# Side-chain swaps in a minibinder against a Hyphomonadaceae thioesterase

Target thioesterase, possibly a single domain: MDLFLTLLMTVFRTLRGPRDSNVWDGTRYKFKLRGRDLDRDGNLLPSRVPSYIDISLINFFIQTKMSDVVRREGWVPIVLSSIQTRTQPRVPKGRLEIHTRVVGWREHYVEMWHTWSDESGAEILRSIYVTRVTAAGRKKVTGEDMLRALGEDIVDRPLSPMAARQLDDYLATREANMKAKDASKS

Starting binder, 67 residues: QEDFDFYFPFLMVFINLLQDFYEILKESKRRKESPADLFDELRKLLKDAKKRTKKYEKIVEDDLNND

A model of the two together, with the target as the first chain:
């Protein structure tokens, strides 16, 4: 709610501009932090990271036309994990940019990066999202399905090593939990 | 299970709601639509968004139960 006006203005500004971005090059969302985004020491409030990423995602979904595709197809993305790596202890004042893009996919799992940079282009932090895409009837939607629906070339780009490890760990944990439940029933 | 699974599908519906709202306002301004007709269009848009949100919640629930 605190960023609601920023979100509304971003949607309308994005809808008035070009909507021809591809998912691999991604999209760039430029903004300035407000005084309300900072604590009393001038550090970015941790809760603002996902808030600004949500706005960058809106920009991405509109500019790539993925928002139209997911509505048309009835697809539902579900975030399984996010990993934040901060390379600077303080977020600098001035204009910032979030670069949102798809990095790779494996089956129905998609990896997205949200990279924050300052005016010089220096990276401040990166959030790596791993999502699962589903539809009615527990249908699993693959990266190939998404690329075809967008009218983009079907390319087989693997998950980054970090995202692959995270997904493998998630799947192993799920399997272990299922075995623990089965064992408790006997 | 995880709250942000529910949050992300809501974001999708919200984006499409704002896209449709933007188009309705543009068309209403161009056609000089009456305020009553505009309200009816917006009310229908909100009702459709609510229905889609419920559908998405069920899809997420089914996916998590199968997973």

The target site combines hydrophobic helical surfaces (Phe4, Phe12, Ile58, Phe61) with a strand running from Val76 to Val79, bordered by charged Asp54, Arg71 and Arg132. The binder's first helix covers most of it, while its second meets the target's strands.

All structures and binding effects here come from computer prediction, not from experiments. Each candidate modifies the running best and replaces it only after a predicted gain. Swapped residues belong to the binder, and their contact partners to the target.

## Y22F and Y56K

Q: First-helix Tyr22 touches target Phe12, Leu15 and Arg16, and second-helix Tyr56 touches Val76. What happens with phenylalanine and lysine?

A: The modelled interaction gets weaker. Phe22 keeps only Phe12, and Lys56 trades Val76 for a hydrogen bond to the target's Trp75 backbone. Reduced packing is a plausible cause.

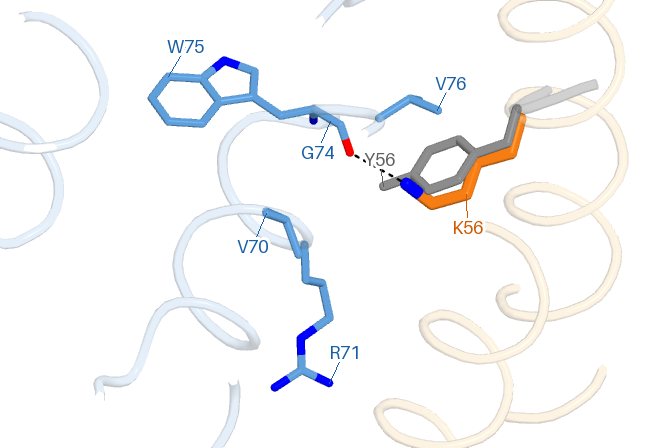
Y56K near target Trp75 and Val76, with the old side chain gray, the new orange and target residues blue. These views use one predicted model apiece and draw its polar contacts as dashes; the text goes by what most predictions agree on, which may be fewer bonds.

## Q19R and D63Q

Q: First-helix Gln19 hydrogen-bonds to target Ser67 and Asp68, while second-helix Asp63 forms salt bridges with Arg132 and Lys140. How do arginine and glutamine fare?

A: The predicted loss is large. The binder cannot be placed reliably, so no contacts explain it.

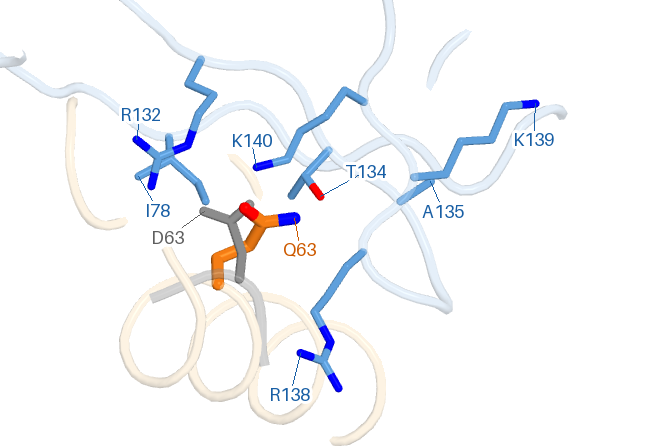
D63Q, overlaid on the earlier pose, near target Arg132 and Lys140.

## F4L and I15L

Q: In the first helix, Phe4 rests on target Val79, and Ile15 on Ile58 and Ile62. What if both become leucine?

A: A predicted gain makes this the running best. Leu4 moves to target Leu3, Phe4, Leu7, Ser51 and Ile55, while binder Leu15 adds Val11 and Ser67. Either leucine may fit the helical surface better.

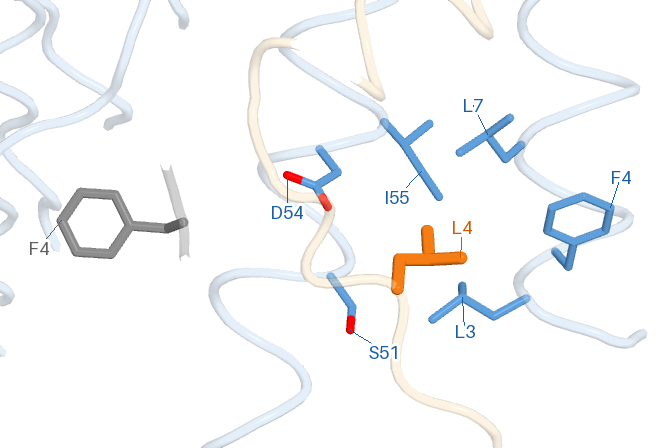
F4L, with the old binder overlaid on the new pose, near target Phe4, Leu7 and Ile55.

## Y7R, N16H, Q19E and F21L

Q: Along the first helix, Tyr7 now lacks a steady partner, Asn16 touches target Ser67 and Arg71, Gln19 bonds to Ser67 and Asp68, and Phe21 meets Phe12. What does swapping them all do?

A: The modelled interaction gets stronger, and all four swaps carry forward. Arg7 pairs with target Asp54, and Glu19 with Arg71 despite nearby Asp68. His16 keeps Arg71, and Leu21 keeps Phe12. The new salt bridges may help, though no swap is isolated.

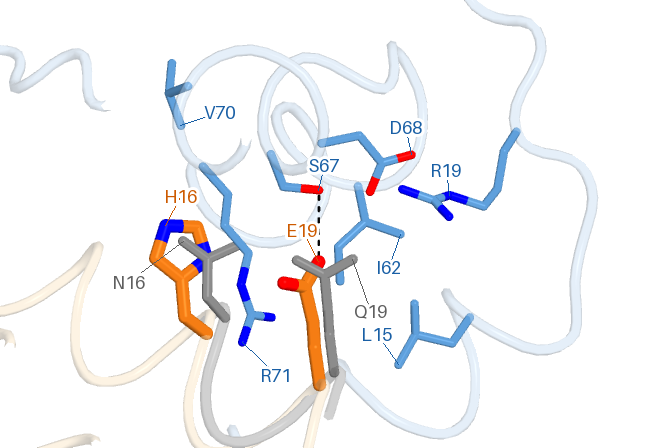
Q19E and N16H near target Ser67, Asp68 and Arg71.

## P9A and E57A

Q: First-helix Pro9 touches target Val76, while second-helix Glu57 has no steady partner. What if both become alanine?

A: Predicted binding is about level, so the running best stays. Ala9 only grazes Val76 and Pro77, and Ala57 remains unengaged, suggesting neither original side chain is essential.

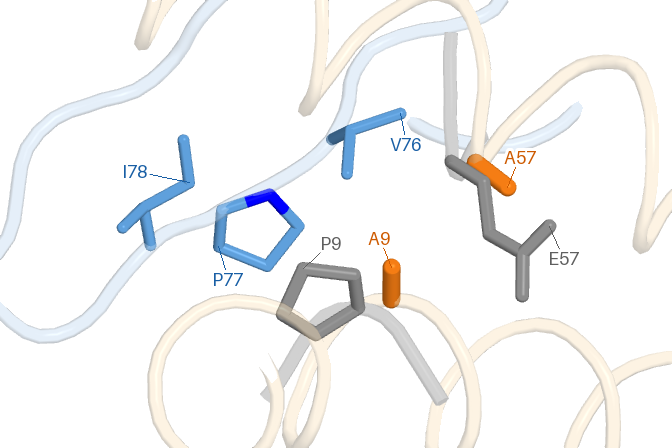
P9A and E57A, with target Val76 and Pro77.

## D20Q and R52E

Q: First-helix Asp20 pairs with target Arg71, while second-helix Arg52 puts a like charge beside it. What follows from glutamine and glutamate?

A: A predicted loss follows. Neither new residue holds a target contact. Losing the salt bridge probably outweighs any relief from repulsion.

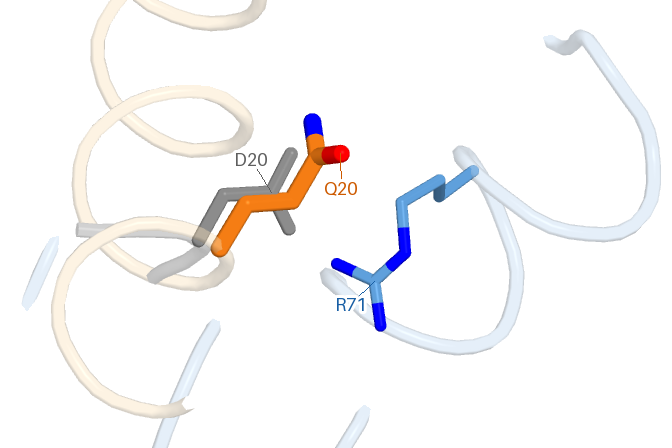
D20Q beside target Arg71.

## Y22D and D63G

Q: Tyr22 covers target Phe12, Leu15 and Arg16, and Asp63 meets Ile78, Arg132 and Thr134. How do aspartate and glycine compare?

A: The modelled interaction hardly changes. Asp22 keeps Phe12 and pairs with Arg16, while Gly63 gives up the Arg132 salt bridge. These effects may cancel.

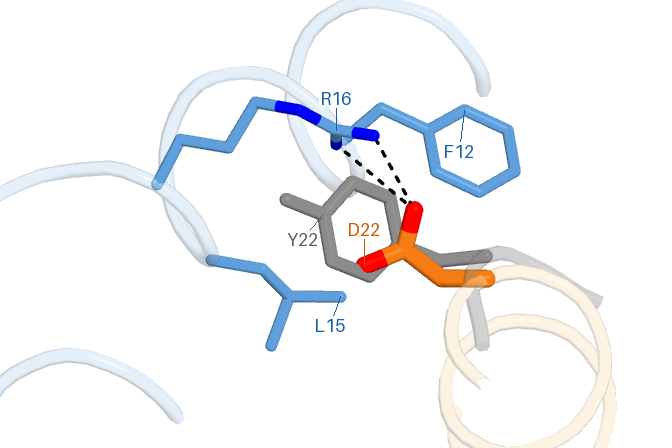
Y22D near target Phe12, Leu15 and Arg16.

## L11F, H16N, E19D and Y56K

Q: First-helix Leu11 touches target Asp54 and Ile58, His16 and Glu19 engage Arg71, and Tyr56 meets Val76. What comes of swapping them together?

A: The modelled interaction gets much weaker. No dependable pose emerges, leaving the cause unresolved.

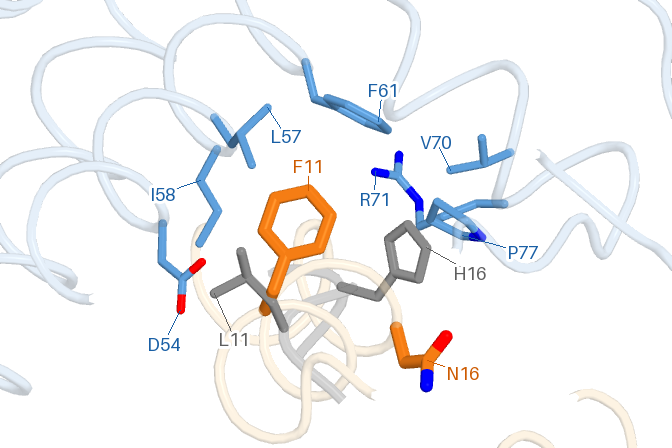
L11F and H16N near target Asp54, Ile58 and Arg71.

## F8L and L18G

Q: In the first helix, Phe8 contacts target Leu57, Phe61, Pro77 and Val79, and Leu18 contacts target Leu8 and Val11. What if both shrink?

A: The result is a predicted gain, and both swaps are kept. Binder Leu8 retains only Pro77 and Val79, and Gly18 scarcely reaches the target. However, binder Phe14 and Leu21 now reach target Leu8, and binder Leu15 reaches Phe61. Less bulk may let these neighbours settle closer.

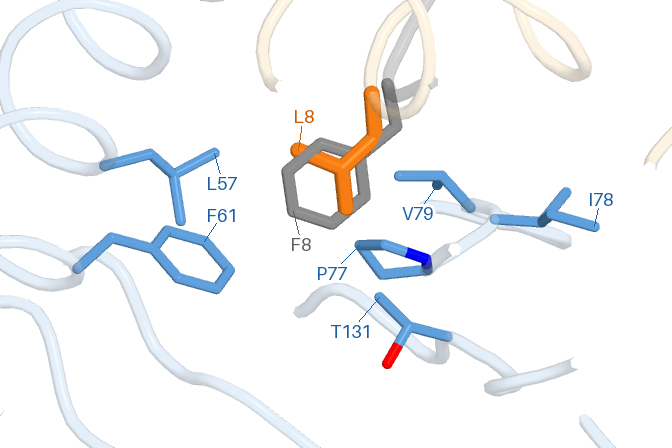
F8L near target Leu57, Phe61, Pro77 and Val79.

## L8K and R52Q

Q: Binder Leu8 lies against target Pro77 and Val79, and Arg52 sits near Arg71. How do lysine and glutamine fare?

A: They bring a predicted loss. Lys8 pairs with target Asp54 but leaves Pro77, and Gln52 has no steady partner. Burying charge in hydrophobic surroundings may cost more than the salt bridge returns.

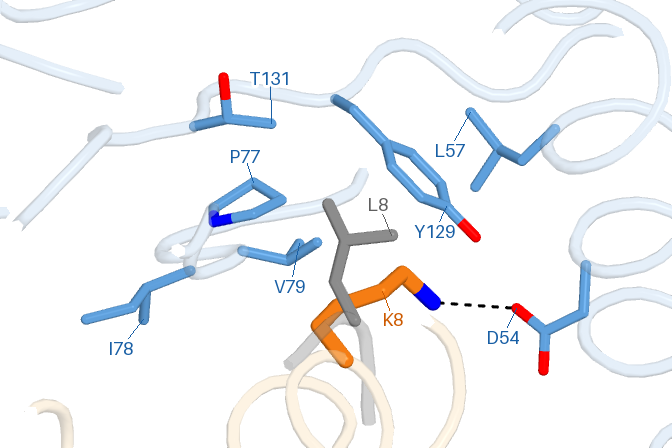
L8K near target Asp54, Pro77 and Val79.

## D5P and P9A

Q: Early in the first helix, Asp5 grazes target Ile78 and Val79, and Pro9 touches Val76 and Pro77. What does relocating the proline do?

A: Predicted binding holds steady. Pro5 remains peripheral, and Ala9 makes a backbone hydrogen bond to Pro77. Unlike proline, alanine has an amide hydrogen to donate, but no net benefit appears.

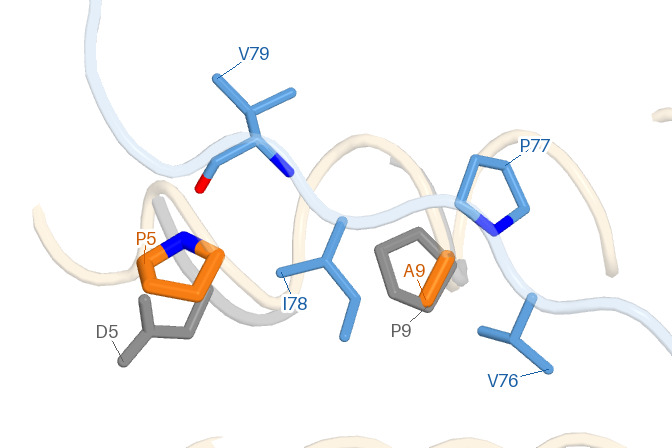
P9A and D5P along target Val76 to Val79.

## D5P and D62E

Q: Asp5 skims target Ile78 and Val79, and second-helix Asp62 touches Arg138. What happens with proline and glutamate?

A: The modelled interaction stays much the same. Both retain their partners, consistent with tolerant positions at the rim.

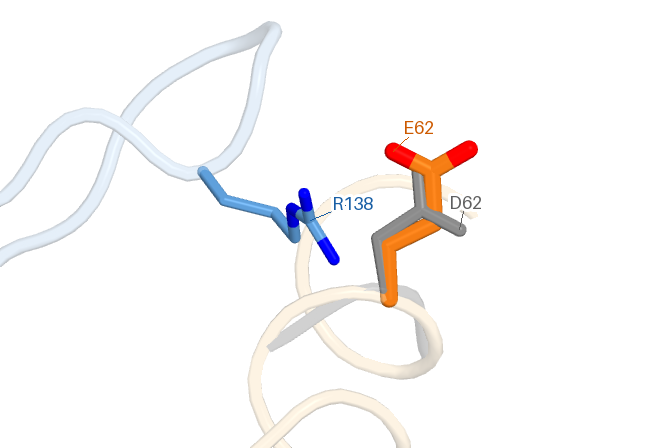
D62E beside target Arg138.

## P9A and D37E

Q: Pro9 touches target Val76 and Pro77, while second-helix Asp37 has no lasting contact. How do alanine and glutamate compare?

A: There is no clear predicted change. Ala9 touches lightly and Glu37 stays unengaged, again suggesting that the proline is dispensable.

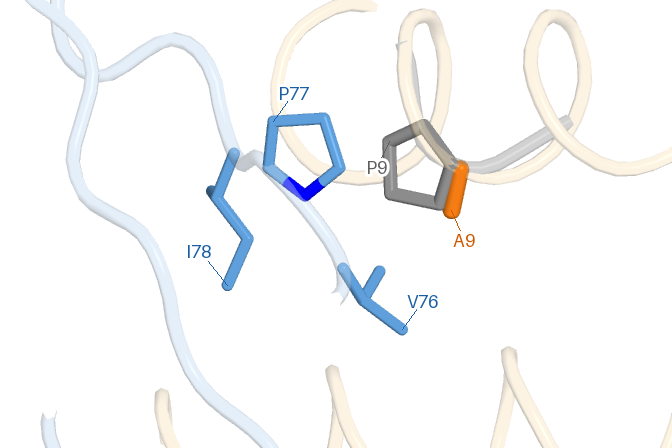
P9A near target Val76, Pro77 and Ile78.

## R7M, F14L, E19R and Y22F

Q: Arg7 and Glu19 pair with target Asp54 and Arg71. Phe14 covers target Phe4, Leu7 and Leu8, and Tyr22 lies around Phe12. What does replacing all four do?

A: The modelled interaction gets weaker. Met7 loses the salt bridge, Leu14 keeps only Phe4, and Arg19 pairs with target Asp68 but approaches the target's own Arg19. Phe22 preserves its contacts. Poorer charge matching and thinner packing may both contribute.

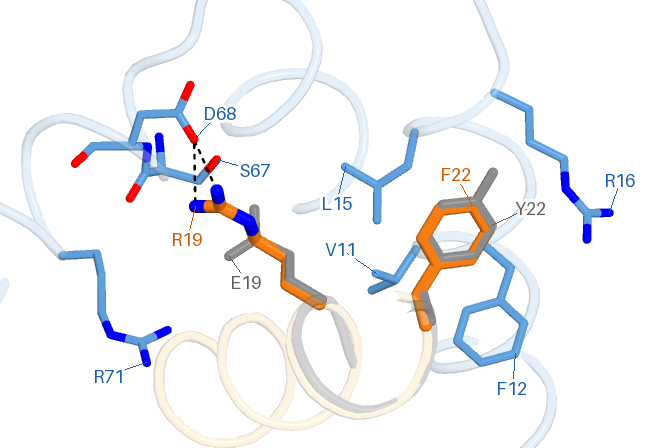
E19R and Y22F near target Phe12, Asp68 and Arg71.

## R7I, L8F, L11I and D67Y

Q: Arg7 pairs with target Asp54, binder Leu8 meets Pro77 and Val79, and Leu11 meets Asp54, Leu57 and Ile58. Terminal Asp67 grazes Lys140, Arg174 and Met178. How does this candidate fare?

A: It suffers a large predicted loss. Ile7 disengages and Ile11 leaves Leu57, although Phe8 adds Leu57 and Ile78, and Tyr67 rests on Arg174. The missing salt bridge and isoleucine's poorer fit in helices are possible causes.

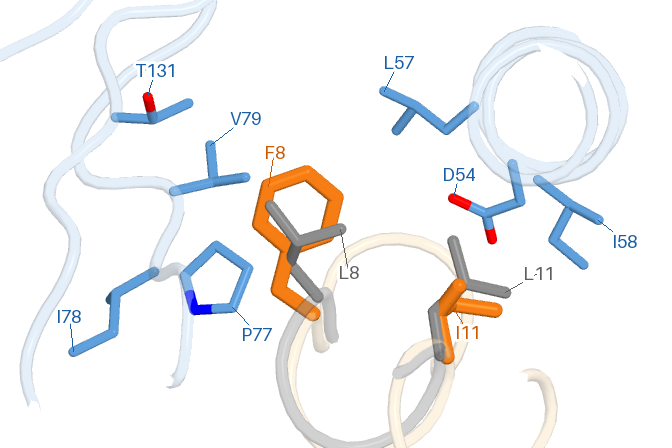
L8F and L11I near target Leu57, Ile58 and Pro77.

## L8V and D67E

Q: Binder Leu8 touches target Pro77 and Val79, and Asp67 just reaches Lys140 and Arg174. What if the former shortens and the latter lengthens?

A: Predicted binding is essentially unchanged. Val8 keeps both partners, and Glu67 forms salt bridges with Lys140 and Arg174. Such pairs may be worth little at a flexible terminus.

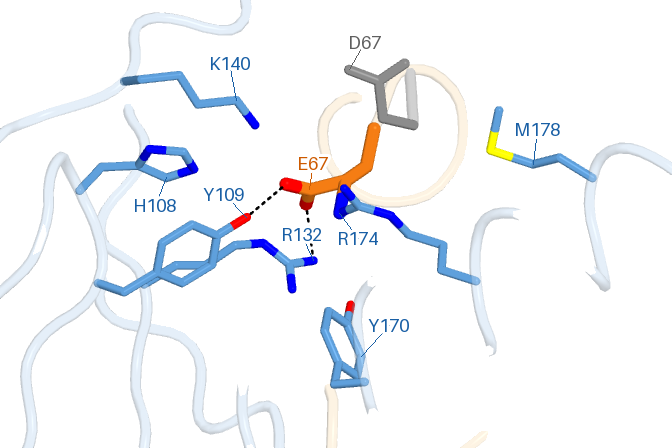
D67E near target Lys140, Arg174 and Met178.

## L4Q and L11F

Q: Leu4 now has no steady partner, while Leu11 sits against target Asp54, Leu57 and Ile58. What do glutamine and phenylalanine bring?

A: They bring a predicted loss. Gln4 stays unengaged and Phe11 keeps the same partners, but binder Leu15 loses Ile58. The larger ring may displace its neighbour.

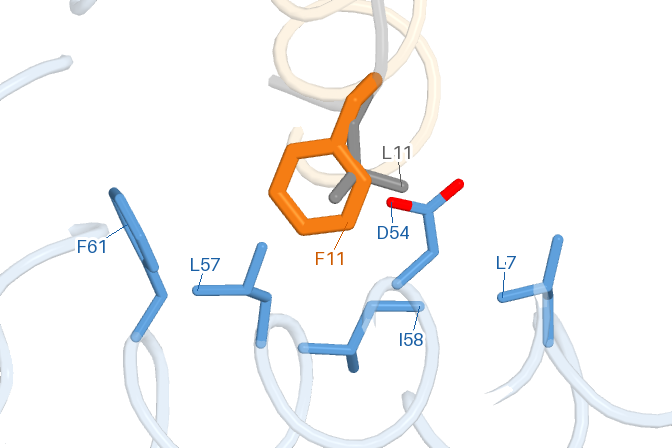
L11F near target Asp54, Leu57 and Ile58.

## R7M, D20S, L25R and V60S

Q: Arg7 and Asp20 pair with target Asp54 and Arg71, first-helix Leu25 touches Phe12, and second-helix Val60 touches Ile78. What happens when all are swapped?

A: The modelled interaction gets far weaker. Both salt bridges vanish, though Ser20 hydrogen-bonds to Arg71. Arg25 approaches target Arg16, and Ser60 only brushes the strand. Lost pairing, repulsion and reduced packing probably add up.

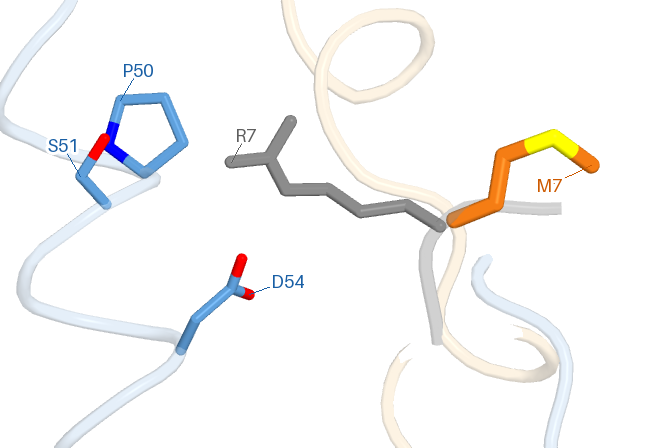
R7M near target Pro50 and Asp54.

## The overall best

The best design carries F4L, Y7R, F8L, I15L, N16H, L18G, Q19E and F21L. It has a confidently modelled interface and a large predicted gain over the start.

Final binder: QEDLDFRLPFLMVFLHLGEDLYEILKESKRRKESPADLFDELRKLLKDAKKRTKKYEKIVEDDLNND

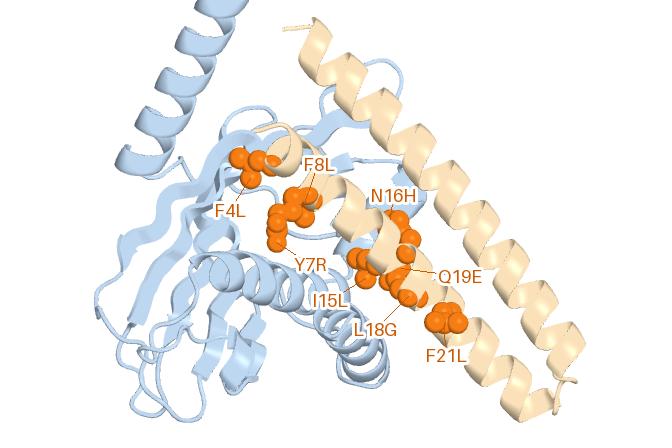
The final complex, with the target pale blue, the binder pale orange and side chains that differ from the start as orange spheres.

## What this target wants

The predictions favor a hydrophobic face on the binder's first helix. Leucines at 8, 11 and 15, with Met12, cover the target around Ile58, Phe61 and Pro77. Binder Phe14, Leu21, Tyr22 and Leu25 cover the target's first helix, with little bulk needed at 18. Binder Tyr56, Ile59 and Val60 supply nonpolar contact with target Val76 and Ile78.

They also favor complementary charges: arginine at binder position 7 for target Asp54, and acids at 19 and 20 for target Arg71. Binder positions 5, 9, 37, 57, 62 and 67 appear more tolerant.

Because swaps come in groups, individual roles remain inferences. Still, the predictions argue against removing those salt bridges, placing positive charge at binder positions 8, 25 or 56, or putting an aromatic ring at 11.